# Substitutions in a minibinder against a probable cytosol aminopeptidase

Target, a probable cytosol aminopeptidase from Acidimicrobiales (possibly a single domain): MTDNMLGGDATRPGDVLTIRNGKTIEVLNTDAEGRLVLADALSLASEAKPDAIVDLATLTGACMVALGPKIAGLMGRNDGFLDQVEAASERSGERVWHLPLPGDYRRMVDSSVADMKNIGGSYGGALTAGIILGEFVADGIAWAHLDIAGPAFTDSDDAELTRGGTGFGVRLLLELVTAFQVPQAG

Starting minibinder, 66 residues: LYIIHHGYLDESIEQYPVDDDDDDDDDNVIVDEDGDTIIIRLDPDGDESPRDQFIRRYRRALRRRR

Computed backbone of the complex, before any changes:
Amino acid sequence: MTDNMLGGDATRPGDVLTIRNGKTIEVLNTDAEGRLVLADALSLASEAKPDAIVDLATLTGACMVALGPKIAGLMGRNDGFLDQVEAASERSGERVWHLPLPGDYRRMVDSSVADMKNIGGSYGGALTAGIILGEFVADGIAWAHLDIAGPAFTDSDDAELTRGGTGFGVRLLLELVTAFQVPQAG
Amino acid sequence: LYIIHHGYLDESIEQYPVDDDDDDDDDNVIVDEDGDTIIIRLDPDGDESPRDQFIRRYRRALRRRR
Repeated sequence: MTDNMLGGDATRPGDVLTIRNGKTIEVLNTDAEGRLVLADALSLASEAKPDAIVDLATLTGACMVALGPKIAGLMGRNDGFLDQVEAASERSGERVWHLPLPGDYRRMVDSSVADMKNIGGSYGGALTAGIILGEFVADGIAWAHLDIAGPAFTDSDDAELTRGGTGFGVRLLLELVTAFQVPQAG
Repeated sequence: LYIIHHGYLDESIEQYPVDDDDDDDDDNVIVDEDGDTIIIRLDPDGDESPRDQFIRRYRRALRRRR
């Protein structure tokens, strides 16, 4: 049981939360709760020491601004595993684009009171969100993060589909798991 | 292999044909209290294909979101 179960009113700006893996996050923006929930989930998954973790998250508006409504941002580590995700994207037609996790952006989420804060500065929000999440994937585990904020929702101009969830990722995940090969240690 | 999904789940997975015999899948599917996040464990070396595991467990997550 993590001590970071989030409710709407349970977290206030300035709170310091302890994530399942023991790291702490200063919460500066309660609307950025997705990365806190994912931090717990990634920590839990890491305890099992799997060969790989892939996460899909409707996570940042910055990713939608950068890539638009039809392309998810792909981030992570272990190039072989990321290649498998890109191949699954091609086979499924669900589009991704590889974005970096620059090590020198890590300072943008530095906190004076916790191990990190839950938002970075004014720029690179899709990348800093990915950097935060990577802190919760144990070393040696191949990891792919898909920020699906753009393609997860249809606007009103798309066909007769209902506004809301598009199901983006299901076909990609089917292709990925069907062809999955344990990534080489990187 | 772990799959973590944060956001709306897609009911179209129900169109894929697999047996819905999943009593042991409770150990491989976690849905958070608000239903916004699921965690699925797949065993690529198991007797059952990862595809069939994924379909069954994703469908389990849909039922548990209710």

The binder's first strand pairs with the target strand spanning Ala52 to Ala57, extending the sheet through backbone hydrogen bonds. On one side lies a target helix bearing Val37, Leu38, Ala41 and Ala45. On the other, a target helix presents Val170, Leu173, Leu174 and Val177, a greasy surface covered largely by the binder's last helix.

All structures and binding outcomes here come from computation, and none has been measured. Each design is made from, and compared with, the current lead, initially the starting sequence. Target residues are labelled as such; all others are the binder's.

## p.His6Val + p.Leu42Tyr

His6, in the first strand, meets target Gly34, Leu38 and Ala57 and hydrogen-bonds through its backbone to target Leu56 and Thr58. Leu42, in the third strand, rests on target Val177.

The result is a large predicted loss, and the starting sequence stays the lead. Val6 keeps only target Leu38 and the bond to target Leu56, while Tyr42 gains no new partner. The weakened end of the strand pairing is a plausible cause.

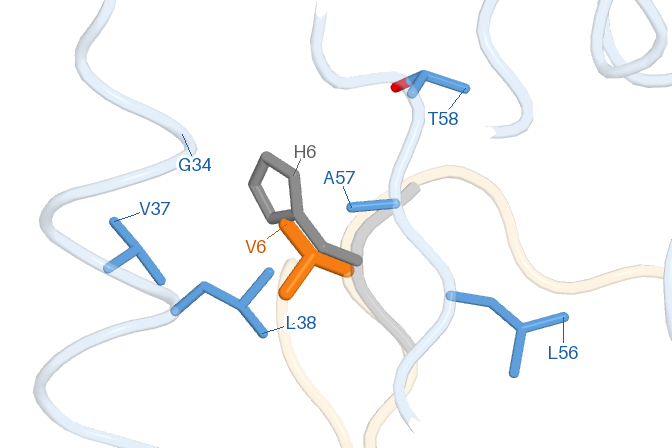
p.His6Val near target Gly34, Leu38, Leu56 and Thr58, with the old side chain gray, the new one orange and target residues blue. In every panel, a dashed line is a polar contact in that particular model; only those that persist from model to model count as bonds in the text.

## p.Leu1Trp + p.Ile13Arg + p.Asp32Leu + p.Thr37Ile

Leu1 opens the first strand against target Ala52 and Phe180, and Ile13, in the first helix, touches target Leu174. Loop residue Asp32 grazes target Val37, which third-strand Thr37 contacts more fully.

Predicted binding is much weaker, so the set is dropped. Trp1 trades target Phe180 for Val54, Leu176 and Val177, and Ile37 adds target Leu38. Leu32 has no steady partner, and Arg13 leaves target Leu174. Putting a charge beside that nonpolar surface may contribute to the loss.

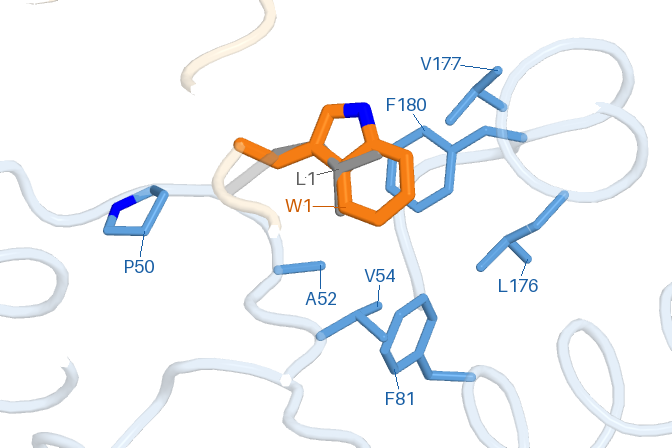
p.Leu1Trp among target Ala52, Val54, Leu176, Val177 and Phe180.

## p.Pro50Leu + p.Arg60Lys

Both positions are in the last helix, where Pro50 touches target Val177 and Arg60 has no steady target contact.

The pair is predicted to boost binding and becomes the current lead. Leu50 holds target Val177 and also reaches target Phe180, while Lys60 stays off the interface. Leucine's longer reach over this hydrophobic patch is the likelier explanation, though it is not tested alone.

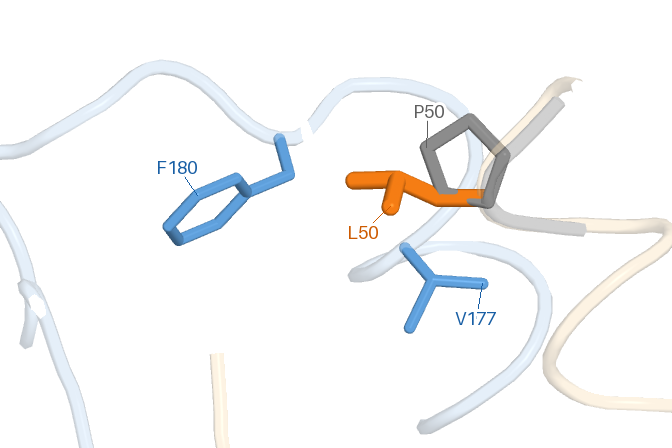
p.Pro50Leu beside target Val177 and Phe180.

## p.Leu9Phe + p.Asp19Asn + p.Ile30Glu + p.Glu33Pro

Leu9, Asp19 and Glu33 are loop residues without lasting target contacts. Ile30, in the second strand, brushes target Leu44.

Predicted binding is essentially unchanged, and the lead stands. Glu30 still brushes target Leu44, and the other new residues make no steady contact. These peripheral positions seem to accept quite different chemistry.

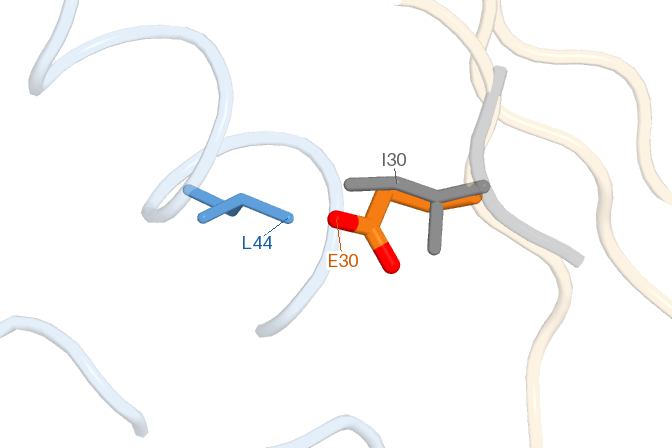
p.Ile30Glu next to target Leu44.

## p.Leu1Phe + p.Tyr16Ile + p.Tyr58Ser

Leu1 sits against target Ala52 and Phe180, and loop residue Tyr16 against target Leu174. Tyr58, in the last helix, only skims target Val170 in this lead.

This design underperforms badly in silico and is discarded. Phe1 reaches further, including to target Phe81, but gives up target Phe180, as tryptophan did. Ile16 loses its contact, Ser58 touches only lightly, and Leu50 leaves target Val177 and Phe180. Poorer coverage of the target helix probably outweighs the new contacts.

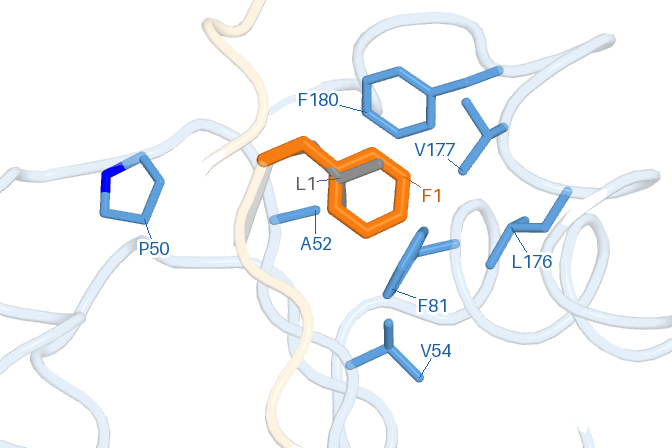
p.Leu1Phe among target Ala52, Val54, Phe81, Val177 and Phe180.

## p.Tyr2Gly + p.His5Ile + p.Tyr16Ile

In the first strand, Tyr2 lies across target Ala45, Ala48, Pro50 and Ile53, and His5 grazes target Leu56 and Ile148. Tyr16 contacts target Leu174.

The combination is far inferior by the score and is not kept. Gly2 retains the backbone hydrogen bonds but has no side chain to pack, Ile5 makes only glancing contacts, and Ile16 again misses the target. The binder also shifts position, suggesting that backbone pairing alone does not hold it in place.

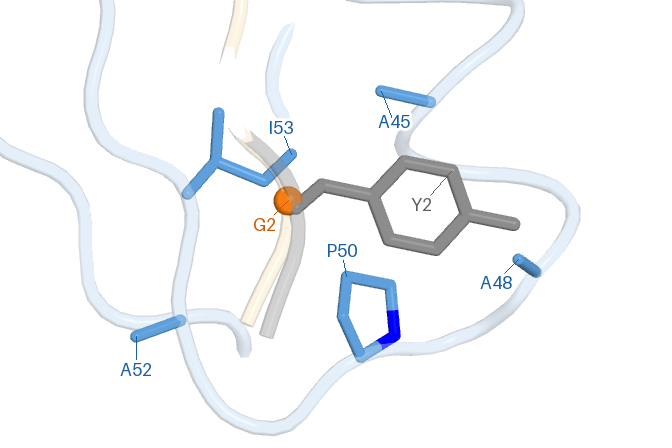
p.Tyr2Gly beside target Ala45, Ala48, Pro50 and Ile53.

## p.Leu1Ile + p.Arg51Ile

Leu1 contacts target Ala52 and Phe180. Arg51, in the last helix, lightly touches target Leu174, Val177 and Thr178.

These substitutions are predicted to diminish binding, leaving the lead in place. Ile51 settles on target Leu174, but Ile1 loses target Ala52, and neighbouring Tyr2 and Ile3 lose target Ile53 and Val54, respectively. Isoleucine branches close to the backbone, which may seat this end of the strand less well.

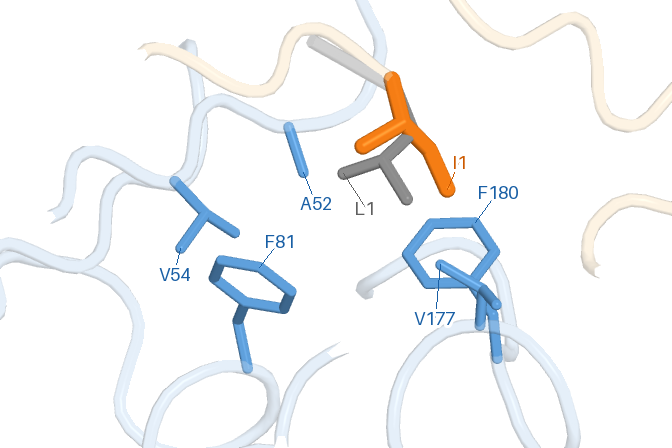
p.Leu1Ile near target Ala52, Val54 and Phe180.

## p.Ile3Val + p.His5Ser + p.Glu33Pro + p.Arg65Ala

Ile3, in the first strand, faces target Val54 and Leu173, and His5 grazes target Leu56 and Ile148. Neither Glu33 nor Arg65, near the end of the last helix, steadily touches the target.

The design outperforms the current lead in silico and replaces it. Val3 keeps both partners, Ser5 skims target Leu56, and Pro33 and Ala65 make no steady contact. Elsewhere, Leu1 gains target Val177, Tyr8 gains target Ala152 and Asp10 regains target Val170. The smaller valine may let the strand settle more snugly, but its effect is not isolated.

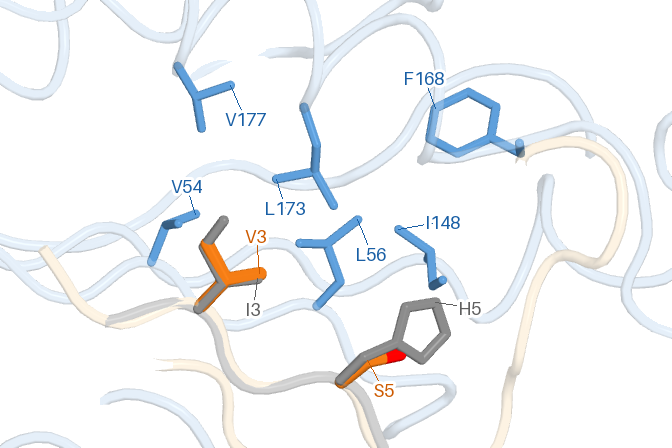
p.Ile3Val and p.His5Ser near target Val54, Leu56, Ile148 and Leu173.

## p.Ser5His + p.Asp32Ser + p.Gly46Ser

Ser5 has only a slight contact with target Leu56. Loop residues Asp32 and Gly46 have no steady partner in this lead.

Predicted binding is stronger, and all three substitutions are carried forward. The restored His5 now sits firmly against target Leu56 and Ile148, Ser32 brushes target Met5, and Ser46 stays clear. Tyr8 adds target Thr58, and Asp10 adds target Phe168 while nearing the like-charged target Glu94. Histidine's ring may fill space that serine leaves empty, so the previous gain need not have come from Ser5.

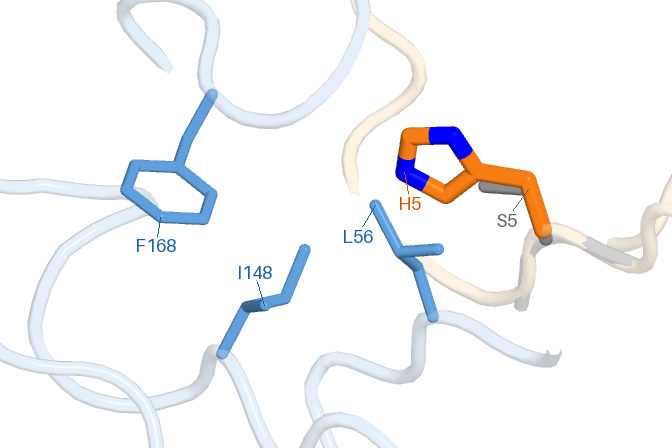
p.Ser5His beside target Leu56, Ile148 and Phe168.

## p.Leu9His + p.Asp19Asn + p.Asp27Lys + p.Ile40Leu

Leu9 and Asp19 are in loops, Asp27 in the second helix and Ile40 in the third strand. None steadily contacts the target.

The outcome is a predicted loss, and the lead is retained. The new residues also lack contacts, yet His5 loses target Leu56 and Tyr8 loses target Thr58 and Ala152. Direct contacts at the substituted positions do not explain the result.

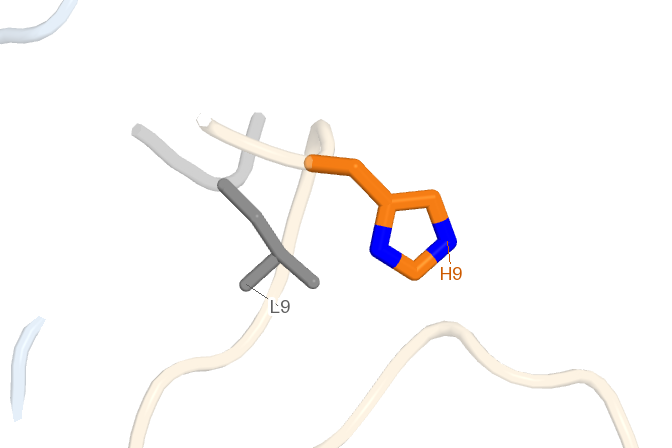
p.Leu9His, with no target residue close enough to be drawn.

## p.Tyr2Asn + p.Ser32Gly

Tyr2 covers target Ala45, Ala48, Pro50 and Ile53, while Ser32 brushes target Met5.

This pair is inferior by the score and is set aside. Gly32 keeps the light contact. Asn2 hydrogen-bonds to the backbone of target Ala45 but gives up target Ala48 and Ile53. A new polar bond apparently cannot replace a broad ring on this nonpolar patch.

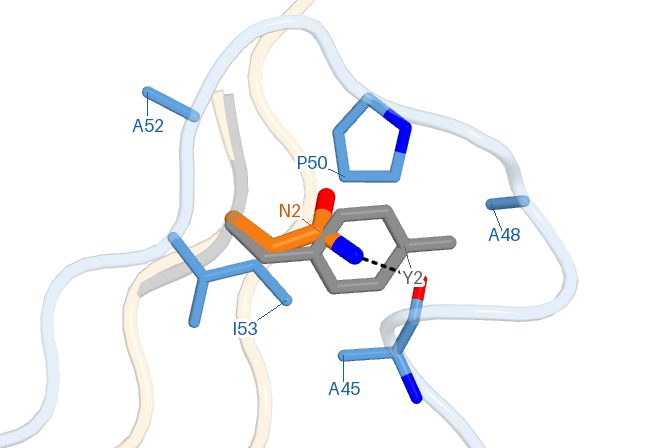
p.Tyr2Asn beside target Ala45, Ala48, Pro50 and Ile53.

## p.Ser12Tyr + p.Tyr16Phe + p.Thr37Ala + p.Arg51Gly

Ser12, in the first helix, grazes target Val170. Tyr16 contacts target Leu174, Thr37 contacts target Val37, and Arg51 skims target Leu174, Val177 and Thr178.

The set is predicted to diminish binding sharply and goes no further. Tyr12 meets target Val170 and hydrogen-bonds to target Arg171, and Phe16 keeps target Leu174. Ala37, however, only brushes target Val37, and Tyr8 loses target Thr58 and Ala152. Gly51 stays in light contact but may destabilize its helix, a cost that contacts would not reveal.

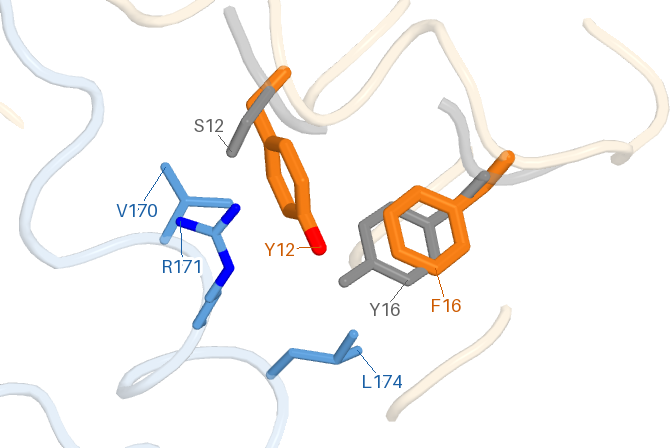
p.Ser12Tyr and p.Tyr16Phe near target Val170, Arg171 and Leu174.

## p.Asp10Tyr + p.Tyr16Leu + p.Ile30Phe + p.Phe54Asn

Loop residue Asp10 nestles against target Gly167, Phe168 and Val170, hydrogen-bonding to the backbone of the last. Tyr16 touches target Leu174, and Ile30 now rests on target Leu44. Phe54, in the last helix, spans target Leu173, Leu174 and Val177.

A large predicted loss follows, and the lead is unchanged. The binder shifts, and none of the new residues holds a steady contact. Removing both a polar anchor and hydrophobic cover probably unseats it, though the blame cannot be apportioned.

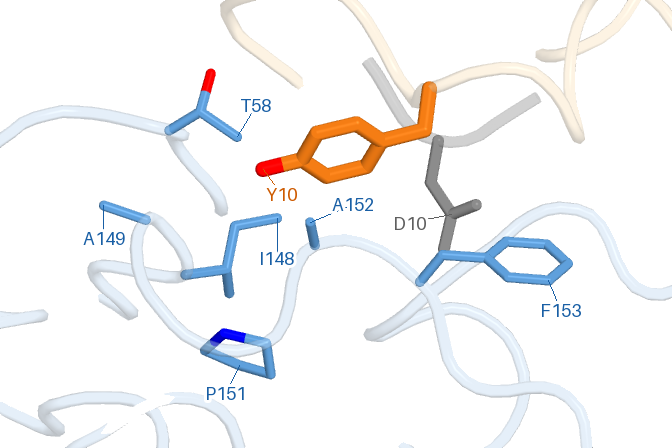
p.Asp10Tyr, with the old binder laid onto the new pose, near target Thr58, Ile148, Ala152 and Phe153.

## p.Tyr2Ile + p.Leu42Phe + p.Phe54Gln

Tyr2 covers the patch from target Ala45 to Ile53. Leu42 and Phe54 share target Val177, with Phe54 also contacting target Leu173 and Leu174.

Predicted binding is far weaker, so none is adopted. Like asparagine, Ile2 misses target Ala48 and Ile53, suggesting that breadth matters here as well as hydrophobicity. Phe42 adds no partner, and Gln54 loses target Val177 while placing a polar amide against leucines.

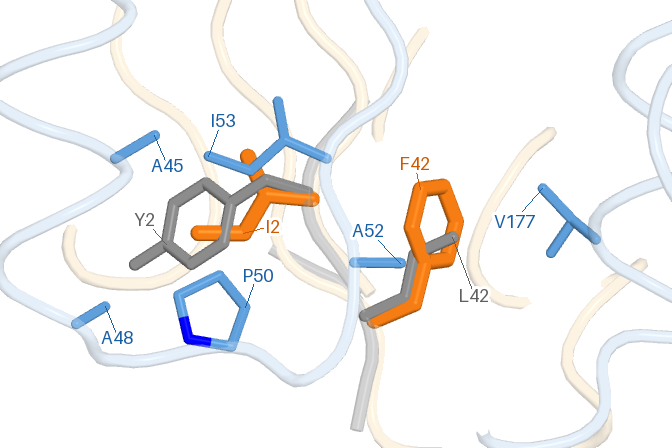
p.Tyr2Ile and p.Leu42Phe with target Ala45, Ala48, Pro50, Ile53 and Val177.

## p.Val3Ile + p.Ala65Arg

Both substitutions restore starting residues. Val3 contacts target Val54 and Leu173, while Ala65 has no steady partner.

The reversion underperforms in silico, so Val3 and Ala65 stay. Ile3 keeps the same partners and Arg65 makes no contact, but Leu1 loses target Val177 and Tyr8 loses target Thr58 and Ala152. This fits the idea that valine seats the strand better, although an indirect effect of position 65 remains possible.

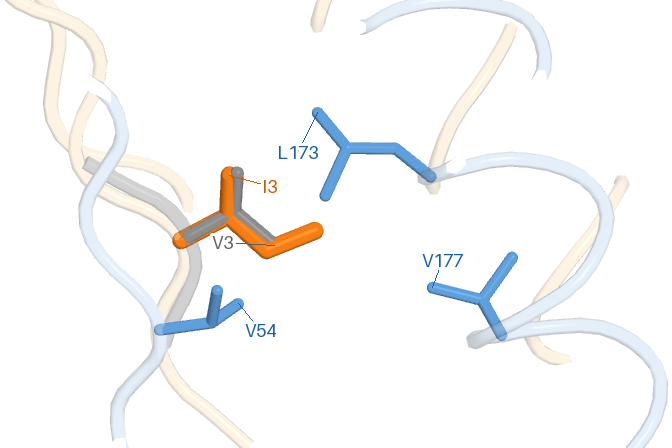
p.Val3Ile beside target Val54, Leu173 and Val177.

## p.Asp10Thr + p.Val31Ile

Asp10 binds the backbone of target Val170 and touches target Gly167 and Phe168, close to the negative charge of target Glu94. Val31, in the second strand, has no steady target contact.

This design is inferior by the score and is not kept. Thr10 removes the like-charge pairing and keeps target Gly167 and Val170, but loses the hydrogen bond and target Phe168. Ile31 stays off the interface. Aspartate's hydrogen bond may be worth more than the repulsion costs.

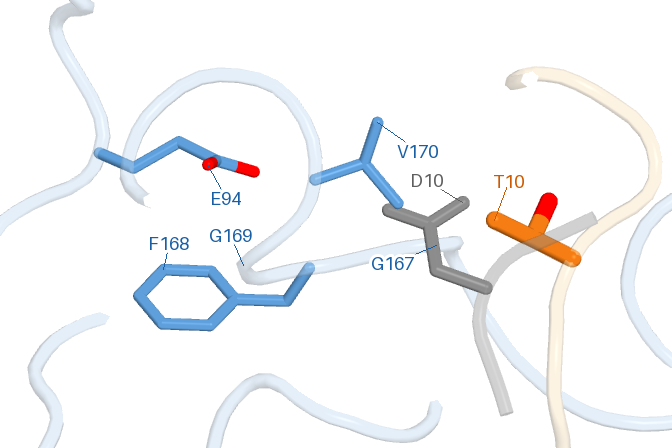
p.Asp10Thr near target Glu94, Gly167, Phe168 and Val170.

## The final design

The best design overall is the lead produced by p.Ser5His + p.Asp32Ser + p.Gly46Ser. Relative to the start, it carries p.Ile3Val + p.Asp32Ser + p.Glu33Pro + p.Gly46Ser + p.Pro50Leu + p.Arg60Lys + p.Arg65Ala. Its predicted binding is far stronger, and its interface is modelled with confidence.

Final sequence: LYVIHHGYLDESIEQYPVDDDDDDDDDNVIVSPDGDTIIIRLDPDSDESLRDQFIRRYRKALRRAR

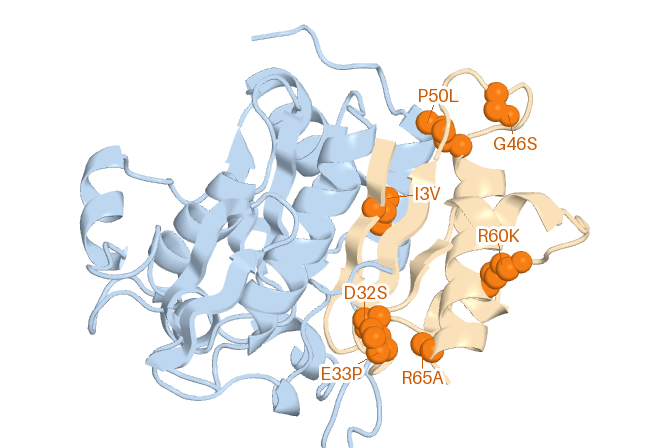
The whole final complex, with the target pale blue, the binder pale orange and side chains that differ from the start as orange spheres.

## What this target wants from a binder

Because substitutions always come in groups, each preference is an inference. The predictions favor an edge strand paired with target Ala52 to Thr58. It carries leucine at position 1, a broad tyrosine ring at 2, a compact valine at 3, the unvaried Ile4, and histidines at 5 and 6. In the following loop, they favor Tyr8 against target Thr58, Ala152 and Phe153, and Asp10 bonded to the backbone of target Val170.

Over the target surface from Val170 to Phe180, the predictions favor hydrophobic cover from Ile13, Tyr16, Leu42, Leu50, Phe54, Ile55 and Tyr58. On the opposite side, Thr37 and Ile39 cover target Val37 and Ala41.

They disfavor designs with aromatic residues at 1 or 42, isoleucine at 1, smaller side chains at 2, aliphatic ones at 16, polar ones at 54, or replacements for Asp10. New contacts that come at the expense of these anchors bring no predicted gain.